Designing an antibody Fv against an RNA-binding S4 domain-containing protein

The starting design is an antibody Fv whose loops lie across helix, strand and loop surfaces of an RNA-binding S4 domain-containing protein from Pseudomonadota. All structures and binding changes here are computational predictions, not observations.

Target: MVAADAVRIDKLLWFLRLSKSRSQAQGLIAEGHVRLNGKRVEKSSIEARIGDILTLPRGEGAIAVRVDAMPSRRGPATEARACYSEI

Starting design: VH: EVQLVQSGAEVKKPGESLKISCKGSGYNLIFFDIGWVRQMPGKGLEWMGIIGLLDSDTRYSPSFQGQVTISADKSITTAYLQWSSLKASDTAMYYCARNDMEYGLNYWGQGTLVTVSS VL: DIVMTQTPLSSPVTLGQPASISCRSSQSVVRSYGGNGLSWLQQRPGQPPRLLIYDASKRFSGVPDRFSGSGAGTDFTLKISRVEAEDVGVYYCMQNRKLISTFGGGTKVEIK

Backbone model:
């Protein structure tokens, strides 16, 4: 089944559990700490798709992840983790 | 491990152009910014600007906007700092550093001494 | 821009005694995703700077535990519990809460 073509990056970060809340994701983006396919993004409304690479902070430094599947909700951690690969 | 190796010391005259380099090693480095820092003789550190190696997104401190050009060549993981017309006041040590969103400037190059004298 | 103000400018200290360095920002450096965009750097004589403390209080890899950072928001402190000869140098705070970062003016630590 084809997932949504694109999801707002703030919602996606929240769904993937790469932020604690959507509001936190919005702040992270506004502060310029998120890259989409290597390009810095500062608008929370920018959309991401399967195959995109996100770069963002995670505790002890930054990480890059590839979106492998598009989540439809903020589910359990195992569901979220199945939707991306760290690179 | 991340390493940043800068080009060698430069002795120049006012009005000359100059481009110095900061070559990084480490595959994941391309996902980070490289920052440039000036230290005039006997003075503190001054943040000049940063550049994303992958997208060349460049941000300057207001004090350095229009004074220097920061650029990158992602194919060789190298950032550059460039002057079109050097002034004696550009005499300083110039450092590059990896800018990590959590750590800040966590890996530093060895520095490039630029001396501009008439 | 966020202005970073360090005190003291110079900190002569007896070997083995503590040192304390203050850093104040003109605006909060608290990040929207938590933590503080505040780091401490050490520059030994003739060397490039190196990272000591990030997130206001976390030691970077390889930094001895005699270095500690504290504070939040706008007021921060770096402490050296017992100064050793190799701790001589200039210490800088730096904010990285914003993409356009700023350094404090530096504090010289020297043995008296």
């Amino acid at each position: 089944m084809v997932a949504a073509d694109a999801v707002r990056i703030d919602k996606l970060l929240w769904f993937l559990r790469l932020s604690k809340s959507r509001s936190q994701a919005q702040g992270l983006i506004a502060e310029g700490h998120v890259r989409l396919n290597g390009k810095r993004v500062e608008k929370s409304s920018i959309e991401a798709r399967i195959g995109d690479i996100l770069t963002l902070p995670r505790g002890e430094g930054a990480i890059a992840v590839r979106v492998d599947a598009m989540p439809s909700r903020r589910g359990p951690a195992t569901e979220a983790r199945a939707c991306y690969s760290e690179i | 491990e991340v390493q940043l190796v800068q080009s060698g010391a430069e002795v120049k005259k006012p009005g000359e152009s100059l481009k110095i380099s900061c070559k990084g090693s480490g595959y994941n480095l391309i996902f980070f910014d490289i920052g440039w820092v000036r230290q005039m003789p006997g003075k503190g550190l001054e943040w000049m600007g940063i550049i994303g190696l992958l997208d060349s997104d460049t941000r300057y401190s207001p004090s350095f906007q229009g004074q220097v050009t920061i650029s990158a060549d992602k194919s060789i993981t190298t950032a550059y700092l460039q002057w079109s017309s050097l002034k004696a006041s550009d005499t300083a040590m110039y450092y590059c550093a990896r800018n990590d969103m959590e750590y800040g400037l966590n890996y530093w190059g060895q520095g490039t001494l630029v001396t501009v004298s008439s | 821009d966020i202005v970073m103000t360090q005190t003291p400018l110079s900190s002569p200290v007896t070997l083995g005694q503590p040192a304390s360095i203050s850093c104040r920002s003109s605006q909060s450096v608290v990040r929207s995703y938590g933590g503080n965009g505040l780091s401490w750097l050490q520059q030994r004589p003739g060397q490039p700077p190196r990272l000591l403390i990030y997130d206001a209080s976390k030691r970077f890899s390889g930094v001895p535990d005699r270095f500690s950072g504290s504070g939040a928001g706008t007021d921060f402190t770096l402490k050296i519990s017992r100064v050793e000869a190799e701790d001589v140098g200039v210490y800088y705070c730096m904010q990285n809460r914003k993409l356009i970062s700023t350094f404090g003016g530096g504090t010289k630590v020297e043995i008296k």

Binder residues are marked VH or VL and numbered sequentially along each chain; unmarked residues are the target's. VH D33, VH D55 and VH D57 face a basic patch formed by R35 and R40. VL S32 and VL R97 hold E31, while VH M101 rests on H33 and P57.

Round 1 tries VH D55L + VH E102F. VH D55 bridges to R35, touches G38 and K39 and hydrogen-bonds to the R40 backbone; VH E102 grazes G59. Under these swaps, predicted affinity goes up, and this becomes the running best. The leucine keeps only the packing, the phenylalanine lies against E60, and VL K58 gains a salt bridge to E60. Removing a negative charge near E60 may help, though neither swap is tested alone.

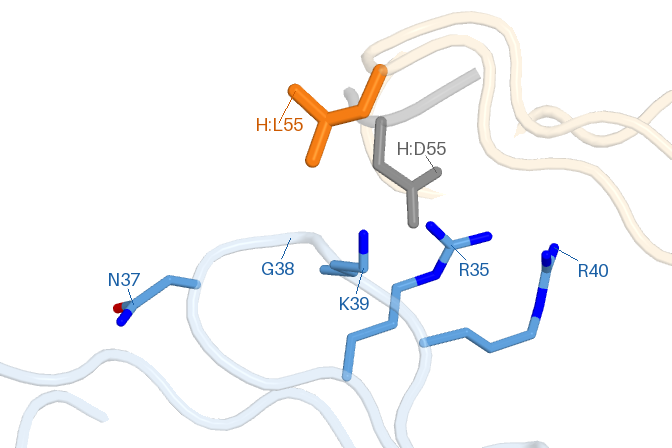
VH D55L beside R35, G38, K39 and R40, with the old side chain gray, the new one orange and target residues blue. Only one of the repeated predictions is pictured each time, with dashes for its possible hydrogen bonds; some don't hold up in repeat predictions, and the text doesn't count them.

Round 2 tries VH D57F + VH D100L + VH M101Y + VL R97K. VH D57 pairs with R35 and R40, VH D100 has no lasting contact, VH M101 touches H33, P57 and A62, and VL R97 pairs with E31. Incorporating these swaps is predicted to reduce affinity. The variant cannot be placed reliably, so lost charge pairing and crowding are only possible explanations.

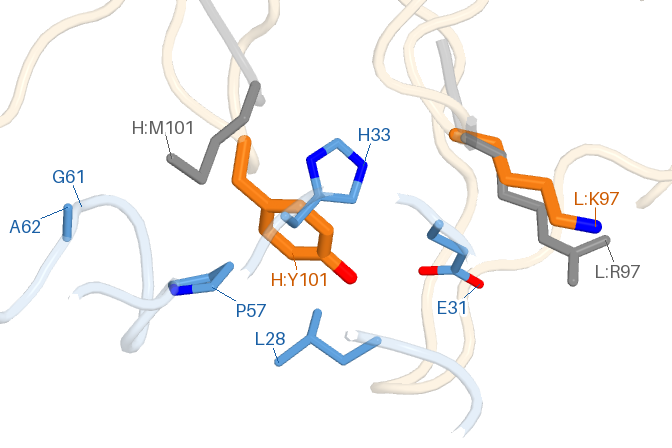
VH M101Y and VL R97K with E31, H33, P57 and A62.

Round 3 changes the binder by VH D33S + VL L99A. VH D33 bridges to R35 and R40; VL L99 leans on R40 and shares a backbone hydrogen bond with E31. What follows for modelled binding is a large impairment. No dependable arrangement emerges, perhaps because both swaps withdraw support from R40.

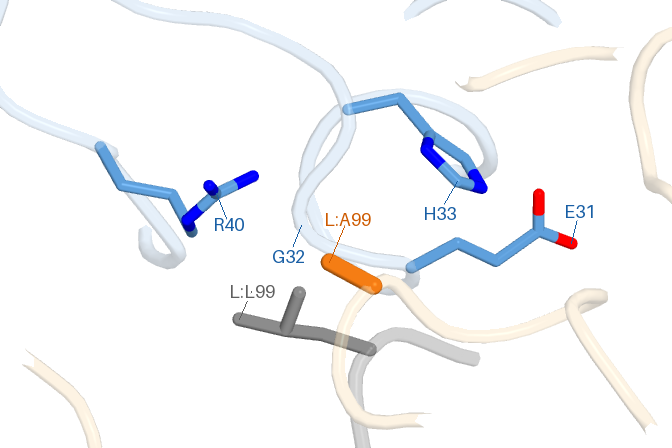
VL L99A near E31, G32, H33 and R40.

Round 4 tries VL K58S, replacing the lysine paired with E60. With this swap, predicted affinity falls. The serine makes no lasting contact, probably because it is uncharged and too short to reach E60.

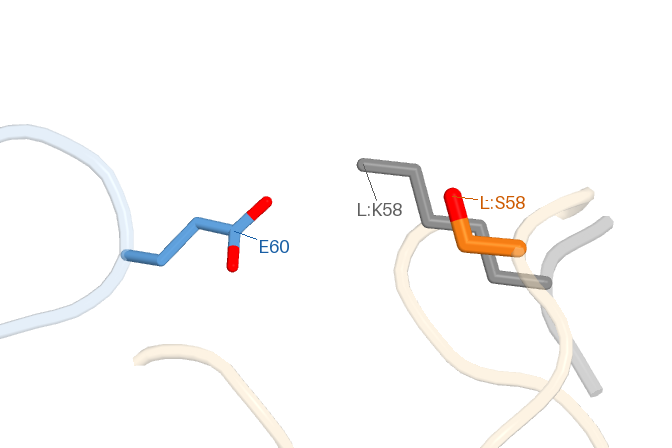
VL K58S and the target's E60.

Round 5 tries VH G52L + VL S32D + VL R97S + VL L99F. VH G52 skims R35 and R40, and all three VL residues bond to E31. This binder is expected to underperform the running best by a wide margin. Its placement is uncertain, but adding an acid beside E31 while removing that residue's positive partner plausibly causes repulsion.

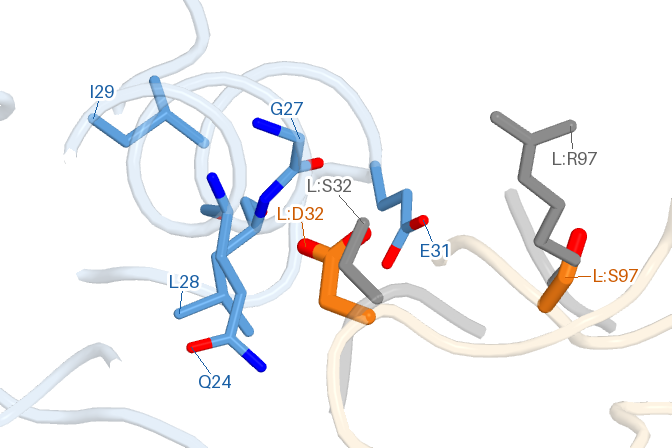
VL S32D and VL R97S, overlaid on the earlier design's pose, near Q24, G27, L28 and E31.

Round 6 tries VH L29I + VH D57F + VL Y33G + VL R97K. VH L29 has no regular target partner, VH D57 and VL R97 pair with the basic patch and E31 respectively, and VL Y33 covers L28 and P57. Computationally, this binder compares very unfavorably with the running best. No trustworthy complex results. It shares two swaps with round 2, and glycine may add to their cost by leaving L28 uncovered.

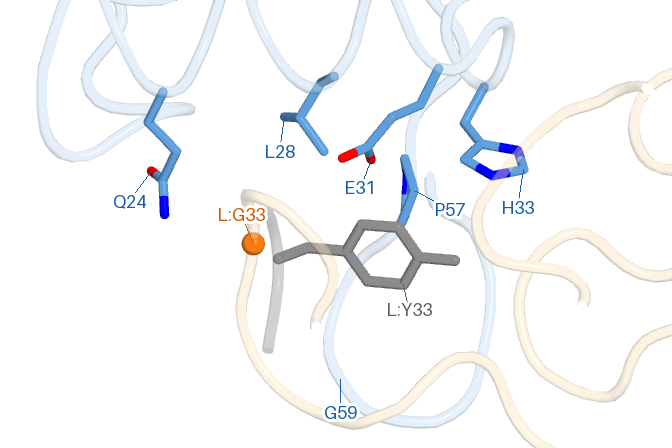
VL Y33G near Q24, L28, H33 and P57.

Round 7 tries VL R31K + VL Y33N. The arginine only brushes E31, while the tyrosine sits on L28 and P57. Under these swaps, predicted affinity goes down. The new contacts are unresolved, though polar asparagine may be a poor match for that nonpolar surface.

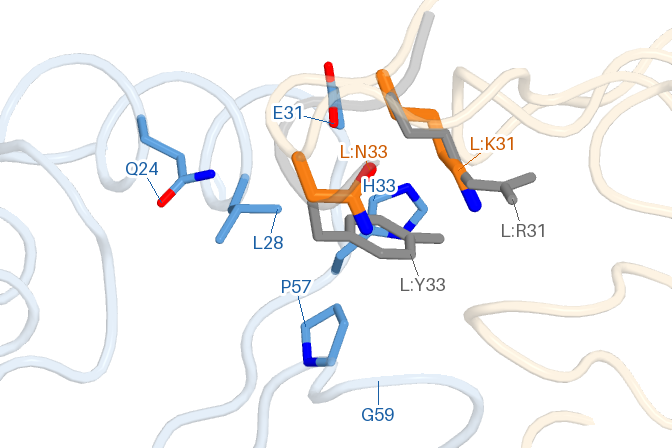
VL Y33N and VL R31K with L28, E31 and P57.

Round 8 tries VH M101Q + VL V30N. The methionine lies against H33, P57 and A62, and the valine scarcely reaches E31. Incorporating the pair is expected to reduce affinity. The binding geometry is unclear; both swaps put amides in place of nonpolar groups, which could weaken packing.

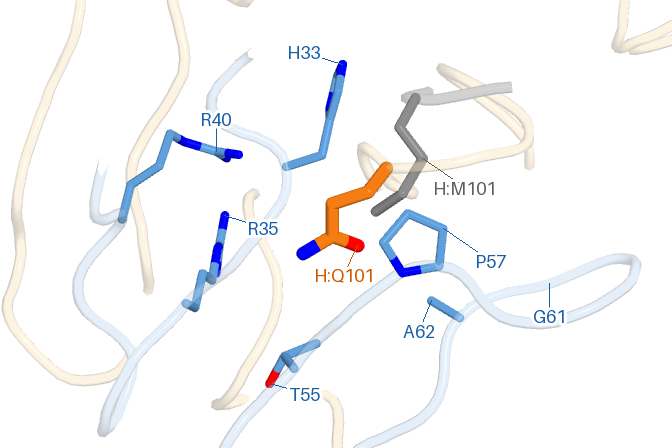
VH M101Q among H33, P57 and A62.

Round 9 changes the binder by VH L55D + VH F102P. The leucine touches G38 and K39, and the phenylalanine touches E60. The predicted result is impaired binding. The aspartate recovers its bonds to R35 and the R40 backbone, but proline only grazes G59, and VL K58 loses E60. The restored bonds apparently fail to offset losses elsewhere.

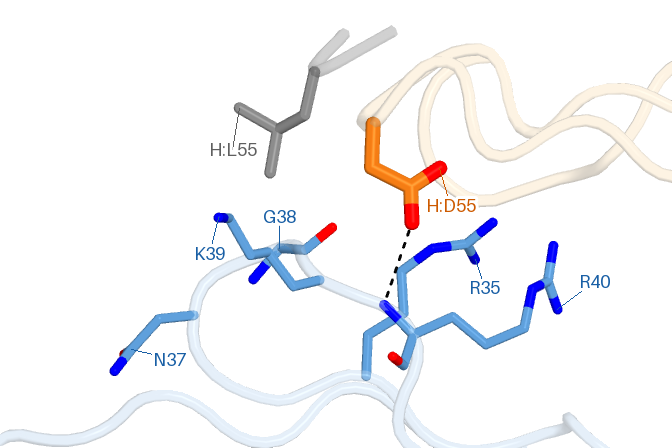
VH L55D beside R35, K39 and R40.

Round 10 tries VH F31L + VH D100S + VH M101A + VL Y33T, still on the round 1 design. VH F31 touches T55, VH D100 has no stable partner, VH M101 meets H33, P57 and A62, and VL Y33 meets L28 and P57. With these swaps, predicted affinity rises, and all four are carried forward.

The alanine still reaches H33 and P57, the threonine fits against Q24 and L28, and the leucine and serine brush A62 and E60 respectively. VH Y103 gains a hydrogen bond to E60 and VL S32 one to the L28 backbone, although VL K58 loses its bridge. Smaller side chains may let the loops settle differently, but no single swap can be credited.

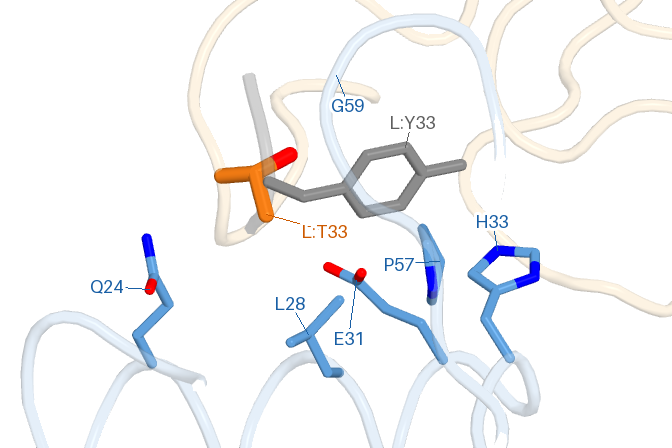
VL Y33T near Q24, L28 and P57.

Round 11 tries VH D33S alone, at the aspartate bridging R35 and R40. This binder is predicted to underperform the running best. Serine hydrogen-bonds to R40 and VH D57 picks up a bridge to R35, but these evidently do not replace the missing negative charge.

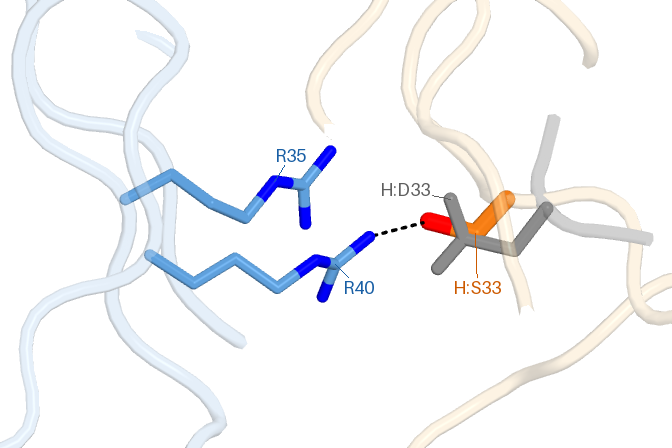
VH D33S facing R35 and R40.

Round 12 tries VH L55R + VH F102P, at residues resting on G38 and E60 respectively. Computationally, the variant binds far less favorably than the running best. Both contacts persist and the arginine hydrogen-bonds to the N37 backbone, but VH A101 leaves H33. Positive charge may be unwelcome near K39 and R40, and proline may distort the loop, here and in round 9.

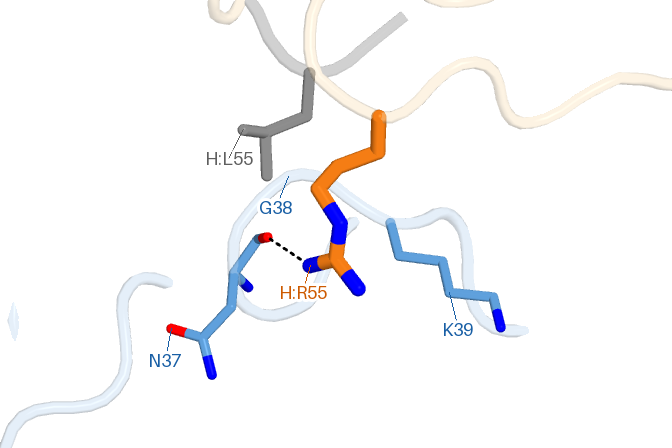
VH L55R beside N37, G38 and K39.

Round 13 tries VH D33E + VL R31P + VL R97S + VL L99I. VH D33 pairs with R35 and R40, VL R31 skims E31, VL R97 bridges to it, and VL L99 touches G32 and R40. Under these swaps, predicted affinity goes down sharply. Glutamate, proline and isoleucine keep their predecessors' contacts, whereas serine gives up E31, and VL T33 slips off Q24. The lost bridge probably contributes, but the contacts may not explain the whole drop.

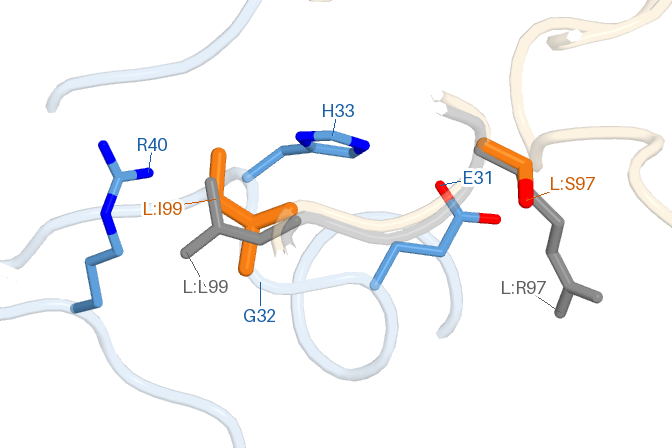
VL L99I and VL R97S with E31, G32, H33 and R40.

Round 14 tries VH G52Y + VH L55I + VH D57I + VL R31H. VH G52 grazes R35, VH L55 touches G38, VH D57 bonds to the side chain and backbone of R40, and VL R31 brushes E31. Incorporating these is predicted to reduce affinity greatly. No reliable fit is found. Isoleucine cannot make the aspartate's polar bonds, and tyrosine may not fit where glycine sits.

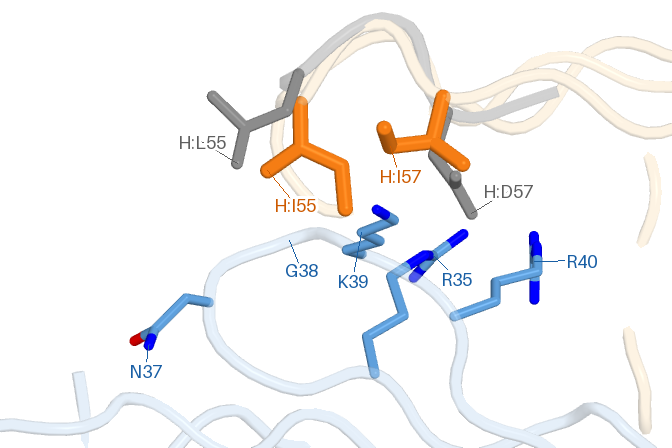
VH L55I and VH D57I, overlaid on the earlier design's pose, near R35, G38, K39 and R40.

Round 15 changes the binder by VH L31N + VL R31N + VL T33I + VL R97H. The first two positions lightly touch A62 and E31 respectively, VL T33 meets Q24 and L28, and VL R97 pairs with E31. What follows in the model is weaker binding. VH N31 settles on A62, VL I33 meets L28 and P57, and VL H97 touches E31 without a salt bridge. That missing bridge, and a lost bond from VL S32 to L28, are plausible causes.

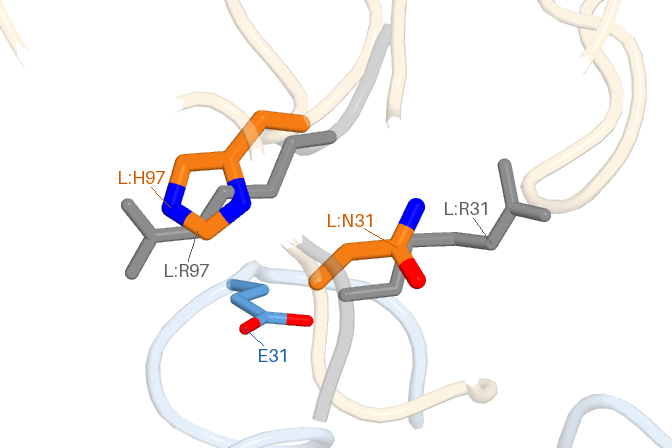
VL R97H and VL R31N around E31.

Round 16 tries VL R97S alone. The arginine pairs with E31, and its backbone bonds to H33. With this swap, predicted affinity falls. Only the backbone bond survives, which points to the value of the E31 contact. The drop is smaller than in round 13, so the other swaps there probably add a cost.

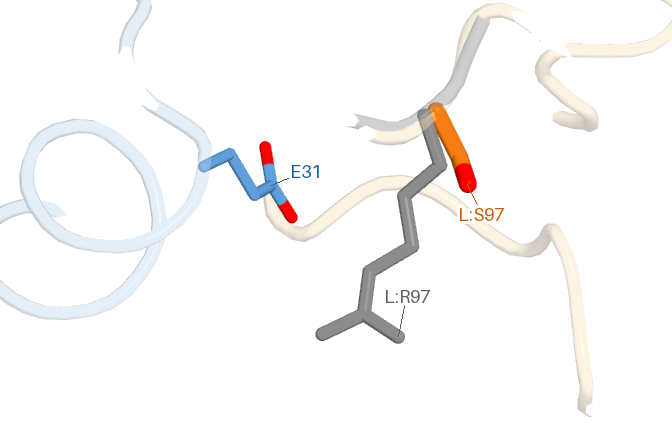
VL R97S beside E31.

Round 17 tries VH L29F, at a leucine with no lasting target contact. This binder is predicted to outperform the running best, and the swap is kept. The phenylalanine makes no lasting contact either, but VH L31 now touches I63 and VL K58 regains E60. Repacking within the antibody is possible, though the contacts do not show how.

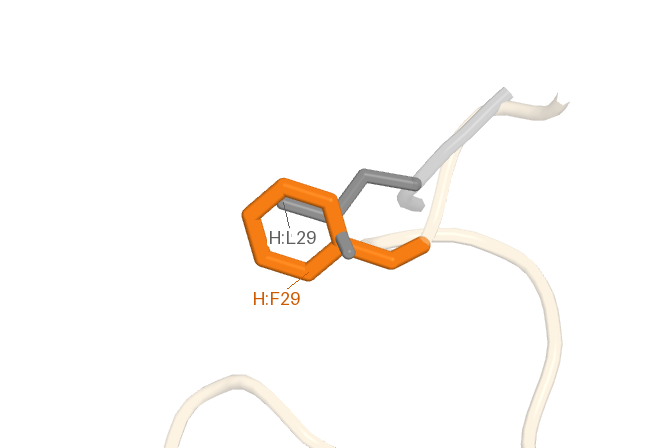
VH L29F, with no target residue close enough to be drawn.

The round 17 design is the best overall, carrying VH L29F + VH F31L + VH D55L + VH D100S + VH M101A + VH E102F + VL Y33T. It is predicted to bind far better than the start, with moderate confidence in the modelled interface.

Final design: VH: EVQLVQSGAEVKKPGESLKISCKGSGYNFILFDIGWVRQMPGKGLEWMGIIGLLLSDTRYSPSFQGQVTISADKSITTAYLQWSSLKASDTAMYYCARNSAFYGLNYWGQGTLVTVSS VL: DIVMTQTPLSSPVTLGQPASISCRSSQSVVRSTGGNGLSWLQQRPGQPPRLLIYDASKRFSGVPDRFSGSGAGTDFTLKISRVEAEDVGVYYCMQNRKLISTFGGGTKVEIK

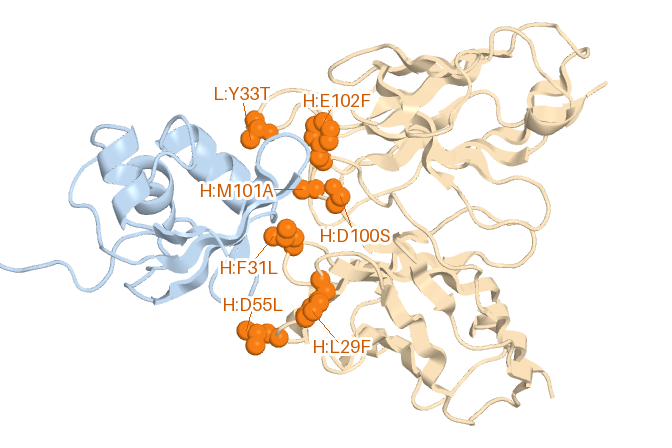
The final complex, with the target pale blue, the binder pale orange and side chains that differ from the start as orange spheres.

Against this target, the predictions favor matched charges: aspartate at VH 33 for R35 and R40, arginine at VL 97 for E31, and lysine at VL 58 for E60. Single swaps support each, as well as phenylalanine at VH 29, away from the target. Combined swaps give weaker support for keeping VH D57 and VL L99 against R40, VL S32 against E31, and glycine at VH 52.

Around those anchors, the favored combinations put leucine at VH 55 on G38 and phenylalanine at VH 102 on E60, with compact alanine at VH 101 on H33 and P57 and threonine at VL 33 on Q24 and L28. The predictions disfavor removing the charged anchors. They also disfavor combinations containing an acid at VL 32, arginine at VH 55, proline at VH 102, bulk at VH 52 or a hydrophobic side chain at VH 57.